# Antibody substitutions against a pentapeptide repeat protein

The target is a pentapeptide repeat-containing protein, or possibly one domain of it, from Alphaproteobacteria bacterium MarineAlpha9_Bin6.

Target sequence: MGCQLDGADFRNSNLSKANFSFASLRGSDLAFASMRQTNLGVANLRGANLYYADLRRANLHKANLSGANLYGANLSSANLKDATLEGALFCKAKMPWGEDHSDCAE

The binder is an antibody Fv, numbered sequentially along each chain. Its residues are marked heavy or light.

Starting design: VH: QVQLQESGPGLVKPSETLSLTCTVSGGSMRGYDWSWVRQPPGKGLEWIGYIDYKGITLYNPSLKSRLTISVDMSKSQFSLTLSSATAADTAVYYCARKPTDTSIYGFDYWGQGTLVTVSS VL: DIVMTQSPLSLPVTPGEPASISCRSSQSYELGRGAYPLAWYLQKPGQSPQLLIYLVSNRYSGVPDRFSGSGSGTDFTLKISRVEAEDVGVYYCMQDTVDSDTFGQGTRLEIK

Co-folded model of the target and the binder:
């Protein structure tokens, strides 16, 4: 927790149940990562690539996801309360509140 | 149409391992969490755990130390073992599925349940 | 883990009258934008449970519109606007959490 991981390559990694609370993960590549139950509370994920990441039941409370790529990500049951989502790409994402983004801009 | 069917021994001796299998027919196992839920006689429902097609599990913390859930994609089956069985494990055991690629937050299909009695 | 507490535990109802079942969680598990991963199930006598409501208020396919769900924070309610004989059974709420799916203890609805 609290790690400096900006730009880290976690593509296809199994990070389920890992503790990244307060971590800096700016611009990191988490595409296709398995991140179920991962703790990302207060983490900085600005501009991170979460393309088709599995974030089910993840803690993203107060996380900064500004400009993150969440295309196709699964956020079912994830805690996004107080997260910053400005400029994030939600195309095809499964949001915890059930919002459908299936018809994204082409 | 998807169907789920539990199978396994209905009687287990104390200290032995309780084992059950759920066979899924009429649909793909991808896109779902495949779950076990139990109900002791006269009591309420208790969630046991789930597995998905990649083998990722989540276990009820109260059972985690004794619990294994596994999946066999070639047979369209997932299984439960619960070691060191006691009388408290006597219950009707259900398998159920929960969609993971939609916003449905619930078990939409259930098996009929099978009673497992833990007794000498 | 959270504790889900239902009230009443037994609910006798005259056919045609409304019914209301309360579910309270020991702590709030909001997902953001007022969303909660809260579901309701009915277990009719001798049957497996069946899904009625998910995400607090969404009726599952085929569930009659006399069933409705509401709530936020720690307090959730299932309402049946006019109870029918086929509604008899035990009602369970359930909420997803970080560590488990947690059921309430059940509310038995009976015809009096």

The target's site consists mostly of loops. It includes a basic cluster (Arg36, Arg56, Arg57), a polar stretch (Asn74, Ser76, Ser77), Lys81 and the nonpolar pair Pro96 and Trp97. All structures and binding changes described here are computed, not observed.

## Light arginine 33 to leucine

Would you kindly say whether this variant is a gain or a loss for binding?

Prediction: Seemingly a loss. Light Arg33, in CDR-L1, rests against target Trp97. Arginine can lay its flat, charged end over an aromatic ring, which leucine cannot mimic. That explanation is tentative, since the variant yields no reliable pose.

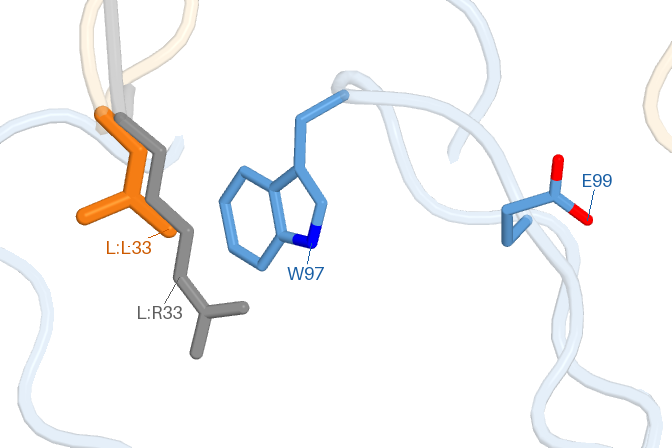
Light arginine 33 to leucine near target Trp97 and Glu99, with the old side chain gray, the new one orange and target residues blue. Dashes in these pictures mark polar contacts in a single prediction; the discussion ignores those that don't recur across predictions.

## Light leucine 31 to tryptophan

I'm curious: does this substitution hold the target more firmly than the best design so far does?

Prediction: No, less firmly. Light Leu31, in CDR-L1, nestles against target Ser77 and Pro96 and forms a backbone hydrogen bond with Leu80. Tryptophan may be too bulky there, though the variant cannot be placed with confidence.

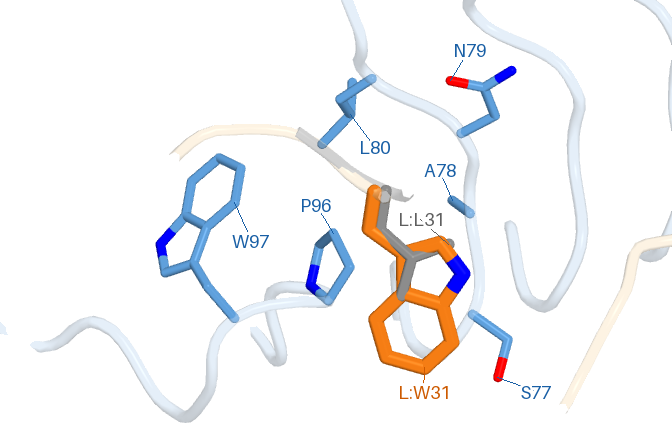
Light leucine 31 to tryptophan near target Ser77, Leu80 and Pro96.

## Heavy leucine 58 to methionine

Does binding survive this substitution intact?

Prediction: Yes, and it improves. At this CDR-H2 position, leucine lies against target Arg57, while methionine reaches Gln37 as well. Its longer, flexible side chain probably follows the surface better. Heavy Met58 is carried forward.

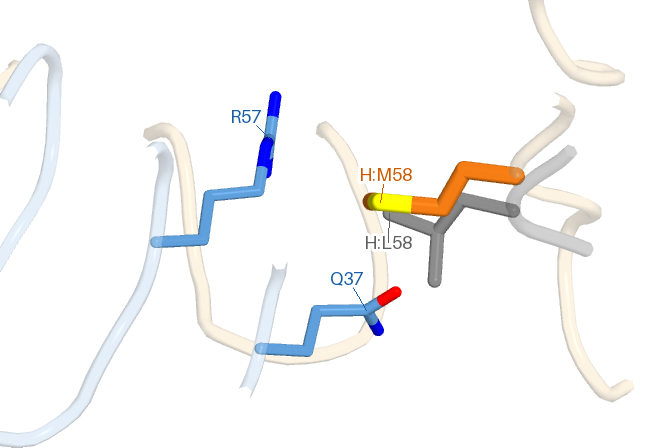
Heavy leucine 58 to methionine near target Gln37 and Arg57.

## Heavy isoleucine 56 to leucine and light glycine 32 to arginine

In your view, is this variant a gain or a loss?

Prediction: Seemingly a large loss. Heavy Ile56, in CDR-H2, leans on target Arg36, and light Gly32, in CDR-L1, grazes Leu80, Lys81 and Trp97. Arginine adds bulk and positive charge near a lysine, but no dependable pose emerges and neither substitution can be singled out.

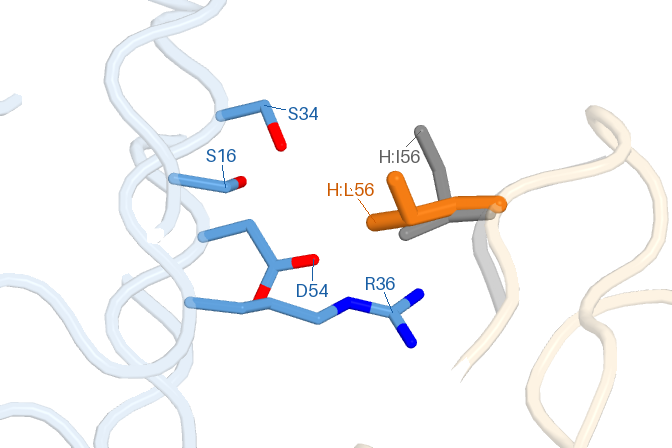
Heavy isoleucine 56 to leucine near target Ser16 and Arg36, with the variant laid onto the earlier design's pose.

## Light aspartate 96 to glutamine

Is the target bound more firmly after this substitution?

Prediction: No, about as firmly. Glutamine at this CDR-L3 position gives up the salt bridge to target Arg57 but still touches it and still hydrogen-bonds to Ser77. Elsewhere, heavy Thr100 gains a hydrogen bond to Arg56 and light Ser100 loses one to Arg57. The charge appears dispensable, but the variant is not adopted.

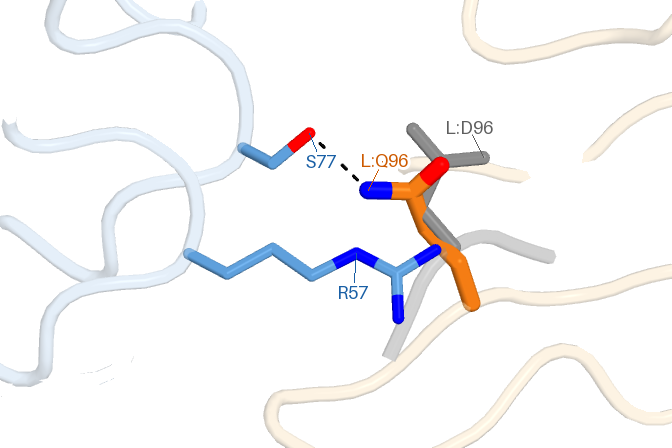
Light aspartate 96 to glutamine near target Arg57 and Ser77.

## Heavy threonine 100 to histidine, threonine 102 to glutamate and isoleucine 104 to tryptophan

Does binding come through these CDR-H3 substitutions intact?

Prediction: No, it weakens. Heavy His100 keeps threonine's contacts with target Arg56 and Asn74 and adds a hydrogen bond to Arg56. Heavy Glu102 loses threonine's faint touch on Lys94, and heavy Trp104 only brushes Ser76 and Ser77. Meanwhile heavy Tyr105 loses its hold on both serines, suggesting that the added bulk displaces the loop.

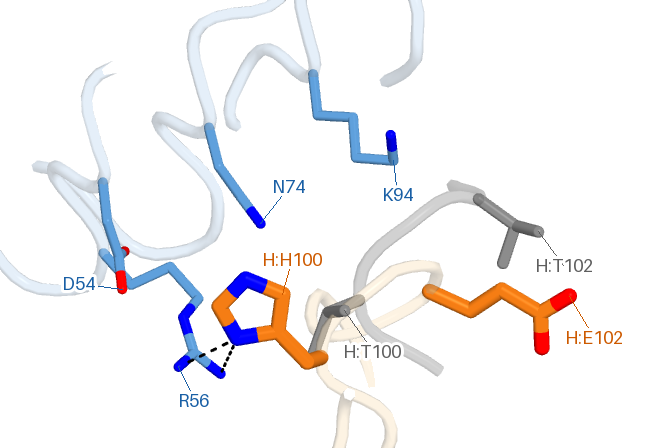
Heavy threonine 100 to histidine and threonine 102 to glutamate near target Arg56, Asn74 and Lys94.

## Heavy lysine 98 to glutamate, heavy threonine 102 to valine and light aspartate 96 to glutamine

Would you call this variant a gain or a loss?

Prediction: Seemingly a gain. In CDR-H3, heavy Lys98 puts a positive charge near target Arg57, whereas glutamate forms salt bridges with both Arg56 and Arg57. Heavy Asp52 loses its own bridge to Arg56. Heavy Val102 makes no steady contact, and light Gln96 again trades away a salt bridge. Turning repulsion into attraction is the likeliest explanation, although it is not tested alone. All three substitutions are kept.

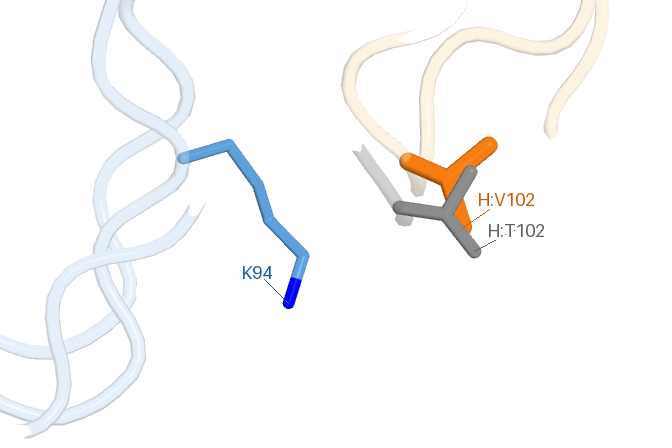
Heavy threonine 102 to valine near target Lys94.

## Heavy threonine 100 to isoleucine, heavy serine 103 to lysine and light glycine 32 to leucine

I'd appreciate your insight: is the target now held more firmly?

Prediction: No, far less firmly. Before the change, heavy Thr100 contacts target Arg56 and Asn74, heavy Ser103 has no steady partner, and light Gly32 skims Leu80, Lys81 and Trp97. All three replacements are larger, so crowding is plausible, but the variant's pose is too uncertain to locate it.

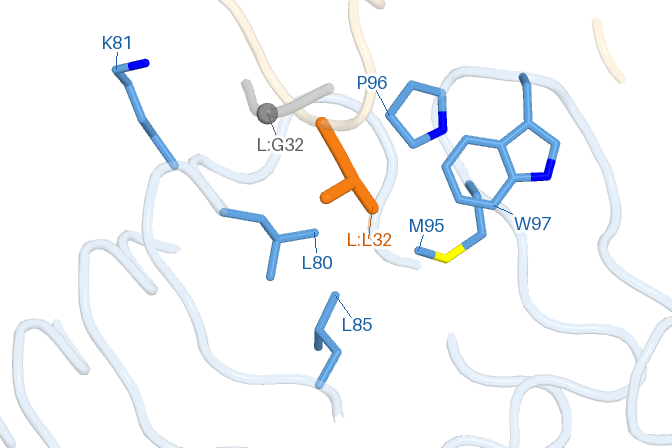
Light glycine 32 to leucine near target Leu80, Lys81 and Trp97.

## Light glycine 32 to isoleucine

Does binding survive this substitution intact?

Prediction: No, it weakens greatly. No reliable pose results, and this time the substitution stands alone. Glycine's light touch on target Leu80, Lys81 and Trp97 evidently does not mean there is space to fill. CDR-L1 may need either its small size or its unusual backbone freedom, which would also fit the arginine and leucine variants.

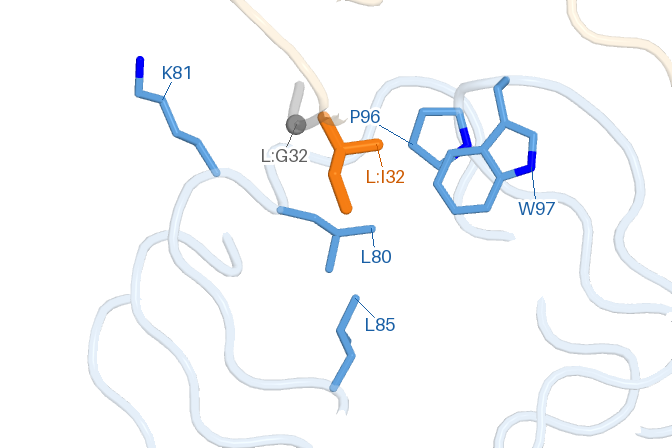
Light glycine 32 to isoleucine near target Leu80, Lys81 and Trp97.

## Heavy serine 103 to histidine

Would you kindly judge whether this variant is a gain or a loss?

Prediction: Seemingly neither; a wash. Serine has no steady contact here, while histidine reaches target Glu99, and heavy Val102 gains a backbone hydrogen bond to Lys94. Why these additions bring no clear benefit is not evident. Serine stays.

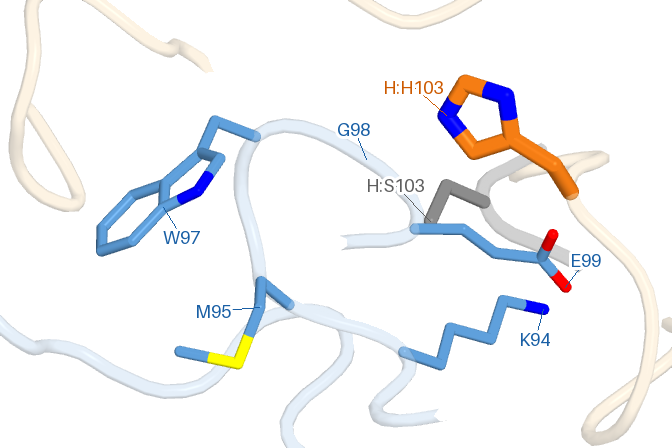
Heavy serine 103 to histidine near target Lys94, Trp97 and Glu99.

## Heavy isoleucine 104 to glycine

Does this substitution leave the target bound more firmly than in the best design so far?

Prediction: Yes, more firmly. Isoleucine makes no lasting contact, but glycine's backbone hydrogen-bonds to target Ser77. Heavy Ser103 also bonds to Ser77, heavy Thr100 gains a backbone bond to Arg56, and heavy Asp101 settles against Lys94, although heavy Tyr105 leaves Ser76. Removing the side chain probably lets CDR-H3 lie closer to the target. Heavy Gly104 is carried forward.

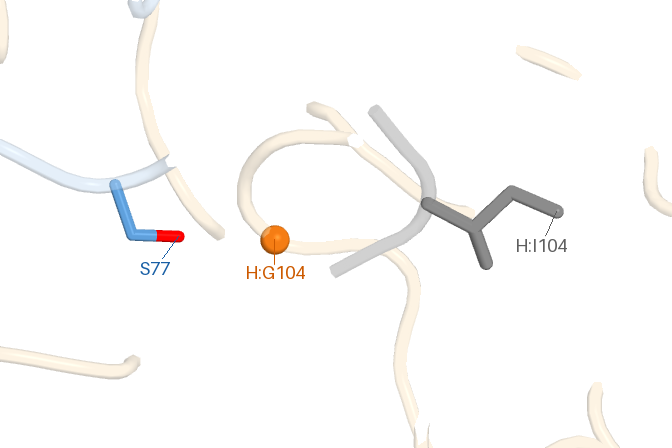
Heavy isoleucine 104 to glycine near target Ser77, with the old binder laid onto the new pose.

## Heavy aspartate 33 to tyrosine

Does binding withstand this substitution?

Prediction: No, it weakens sharply. Heavy Asp33, in CDR-H1, forms salt bridges with target Arg36 and Arg56, while tyrosine merely rests on Arg57. Heavy Glu98 also loses its bridge to Arg56, and heavy Thr100 its backbone bonds to Arg56 and Asn74. New bonds elsewhere, including a salt bridge from heavy Asp101 to Lys94, fail to compensate. The arginine cluster appears to need a small acid here.

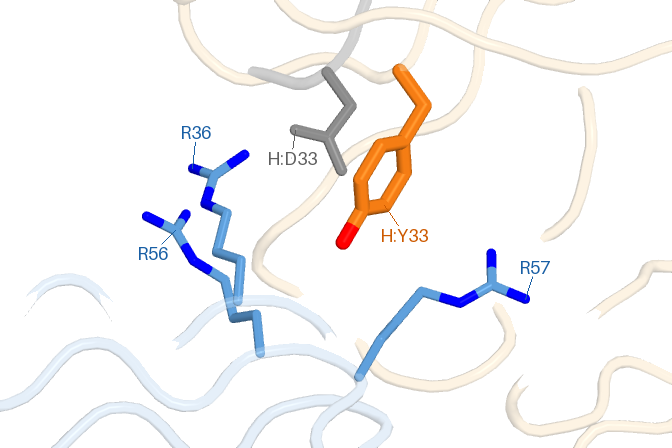
Heavy aspartate 33 to tyrosine near target Arg36, Arg56 and Arg57.

## Heavy aspartate 101 to glutamate, heavy serine 103 to glycine and light glutamate 30 to aspartate

Is this variant a gain or a loss, in your view?

Prediction: Seemingly a large loss. Heavy Glu101 touches target Lys94 as aspartate does. Heavy Gly103, however, lacks the hydrogen bonds that serine now makes to the Ser77 and Pro96 backbone. In CDR-L1, the shorter light Asp30 loses the salt bridge to Lys81. Contacts also shift around CDR-H2. Either missing interaction could matter, and this variant cannot separate them.

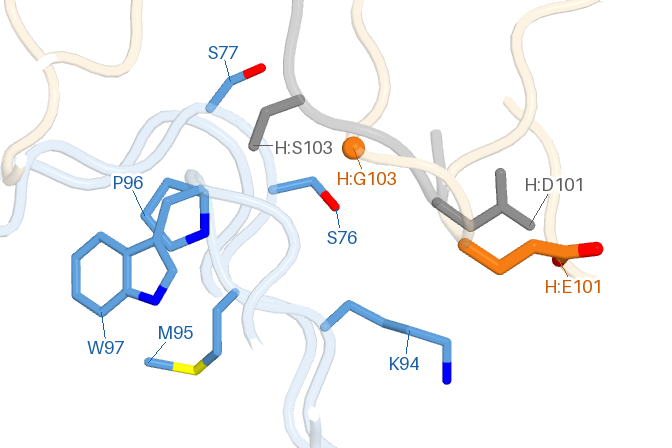
Heavy serine 103 to glycine and aspartate 101 to glutamate near target Ser77, Lys94 and Pro96.

## Light valine 98 to isoleucine

I'm curious whether this substitution tightens the hold on the target. Does it?

Prediction: No, the hold is about the same. Valine, in CDR-L3, only grazes target Gln37, Arg57 and Asn59, and isoleucine sits more fully against Asn59. One extra carbon probably offers little on so polar a surface. Valine stays.

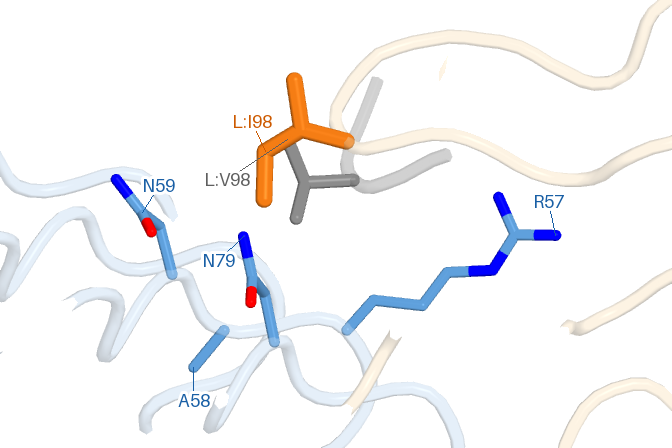
Light valine 98 to isoleucine near target Arg57 and Asn59.

## Heavy glycine 104 to aspartate

Does binding survive this substitution intact?

Prediction: No, it weakens. Aspartate keeps the backbone hydrogen bond to target Ser77 and adds side-chain contacts with it. Yet heavy Thr100 loses its backbone bond to Arg56, and heavy Asp101 leaves Lys94. Both contacts arrived with glycine, so a side chain here seems to cost the rest of the loop more than it gains locally.

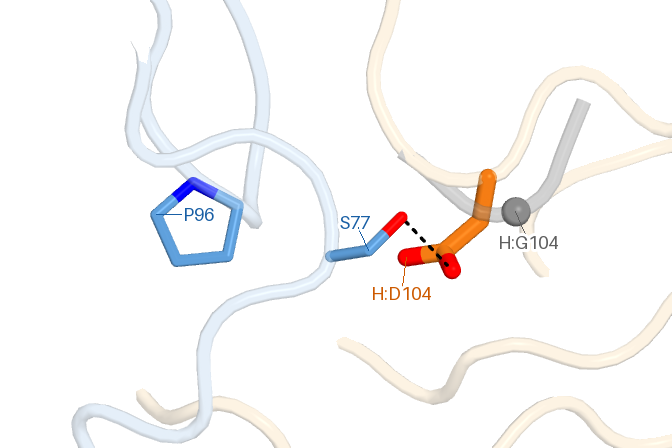
Heavy glycine 104 to aspartate near target Ser77 and Pro96.

## Light proline 37 to glycine and leucine 55 to methionine

Would you kindly say whether this variant is a gain or a loss?

Prediction: Seemingly a gain. Light position 37, in CDR-L1, has no steady target contact before or after. In CDR-L2, light Met55 just reaches target Pro96, with which leucine has no steady contact. Heavy Ser103 gains contact with Ser76, and light Val98 with Asn79. The loops may settle differently, but the contacts explain little and neither substitution is isolated. Both are kept.

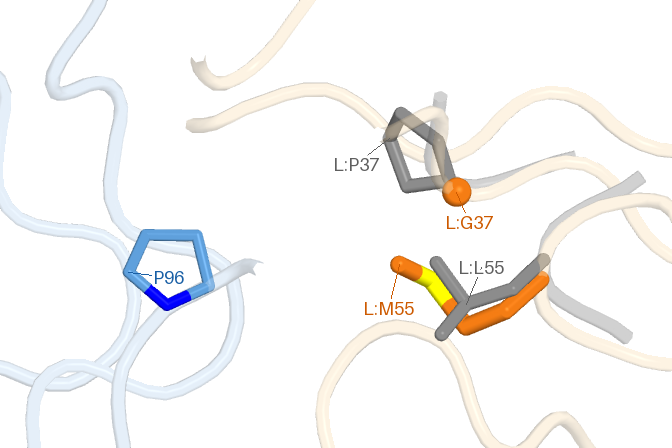
Light leucine 55 to methionine and proline 37 to glycine, with target Pro96.

## Heavy glycine 104 to alanine and light aspartate 101 to threonine

Do these substitutions leave the target bound more firmly?

Prediction: No, less firmly. Heavy Ala104 retains the backbone bond to target Ser77, but light Thr101, in CDR-L3, loses aspartate's salt bridge to Arg57. Light Gln96 gains a hydrogen bond to Arg57, while light Leu31 slips off Ser77. The missing charge, the added methyl group or both could be responsible.

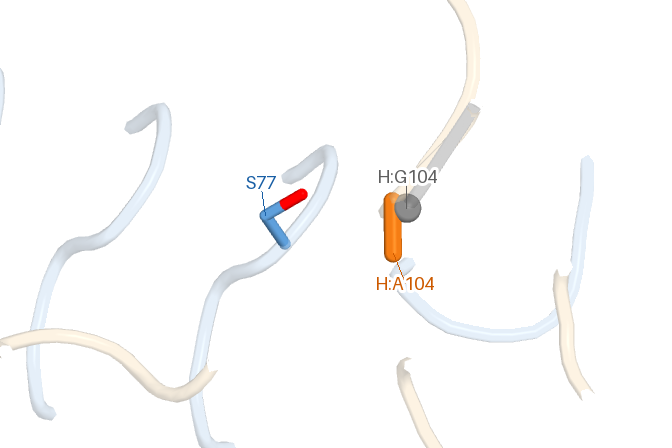
Heavy glycine 104 to alanine near target Ser77.

## Light leucine 31 to threonine and glycine 32 to arginine

Does binding come through this pair intact?

Prediction: No, it weakens greatly. Light Leu31 lies against target Ser77 and Pro96, with backbone bonds to Leu80 and Lys81. Threonine offers less nonpolar surface, and arginine may crowd glycine's place beside Lys81 and Trp97. No trustworthy pose is available to check, but the result matches every other replacement of light Gly32.

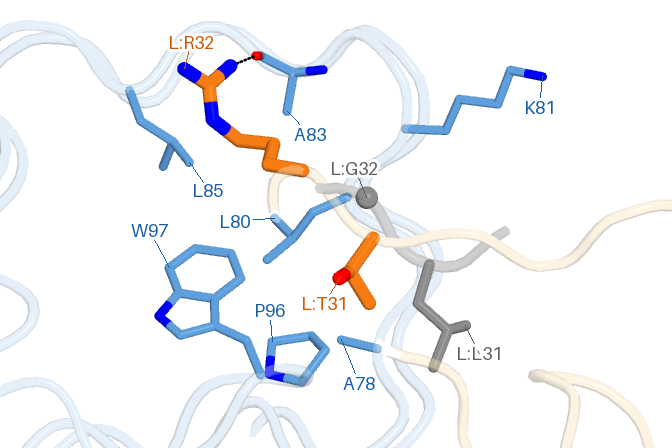
Light leucine 31 to threonine and glycine 32 to arginine near target Leu80, Lys81, Pro96 and Trp97.

## The resulting design

The best design overall carries heavy Met58, Glu98, Val102 and Gly104 with light Gly37, Met55 and Gln96. It is predicted to bind far better than the starting design, and its interface is modelled with confidence.

Final design: VH: QVQLQESGPGLVKPSETLSLTCTVSGGSMRGYDWSWVRQPPGKGLEWIGYIDYKGITMYNPSLKSRLTISVDMSKSQFSLTLSSATAADTAVYYCAREPTDVSGYGFDYWGQGTLVTVSS VL: DIVMTQSPLSLPVTPGEPASISCRSSQSYELGRGAYGLAWYLQKPGQSPQLLIYMVSNRYSGVPDRFSGSGSGTDFTLKISRVEAEDVGVYYCMQQTVDSDTFGQGTRLEIK

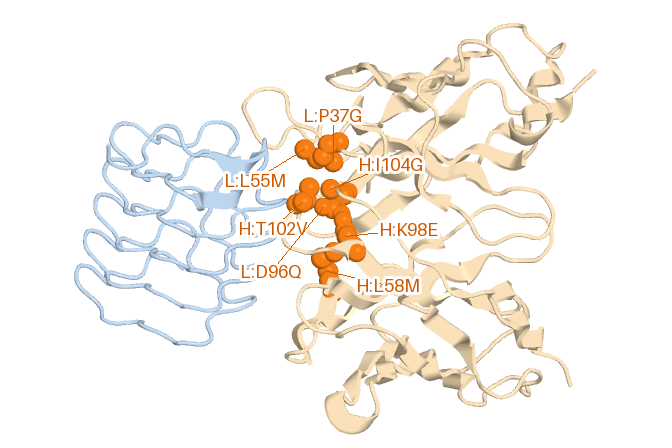
The whole final complex, with the target pale blue, the binder pale orange and side chains that differ from the start shown as orange spheres.

## What this target wants from a binder

The predictions favor acidic side chains facing target Arg36, Arg56 and Arg57. Heavy Asp33 has the clearest support, and heavy Asp52, heavy Glu98 and light Asp101 complete the salt bridges. Light position 96 can be neutral and polar, while a flexible methionine at heavy 58 covers target Gln37 and Arg57.

Along target Asn74, Ser76 and Ser77, they favor a close-lying CDR-H3 that bonds largely through its backbone, with glycine at heavy 104 and the small polar heavy Thr100 and Ser103 nearby. In CDR-L1, they favor keeping light Glu30 within reach of target Lys81, light Leu31 against Pro96, light Arg33 against Trp97 and glycine at light 32.

The predictions argue against enlarging light Gly32 or heavy Gly104, putting large rings at light 31 or heavy 33, and probably placing positive charge beside the arginine cluster. Extra contacts alone do not assure better predicted binding, especially when neighbouring residues lose theirs.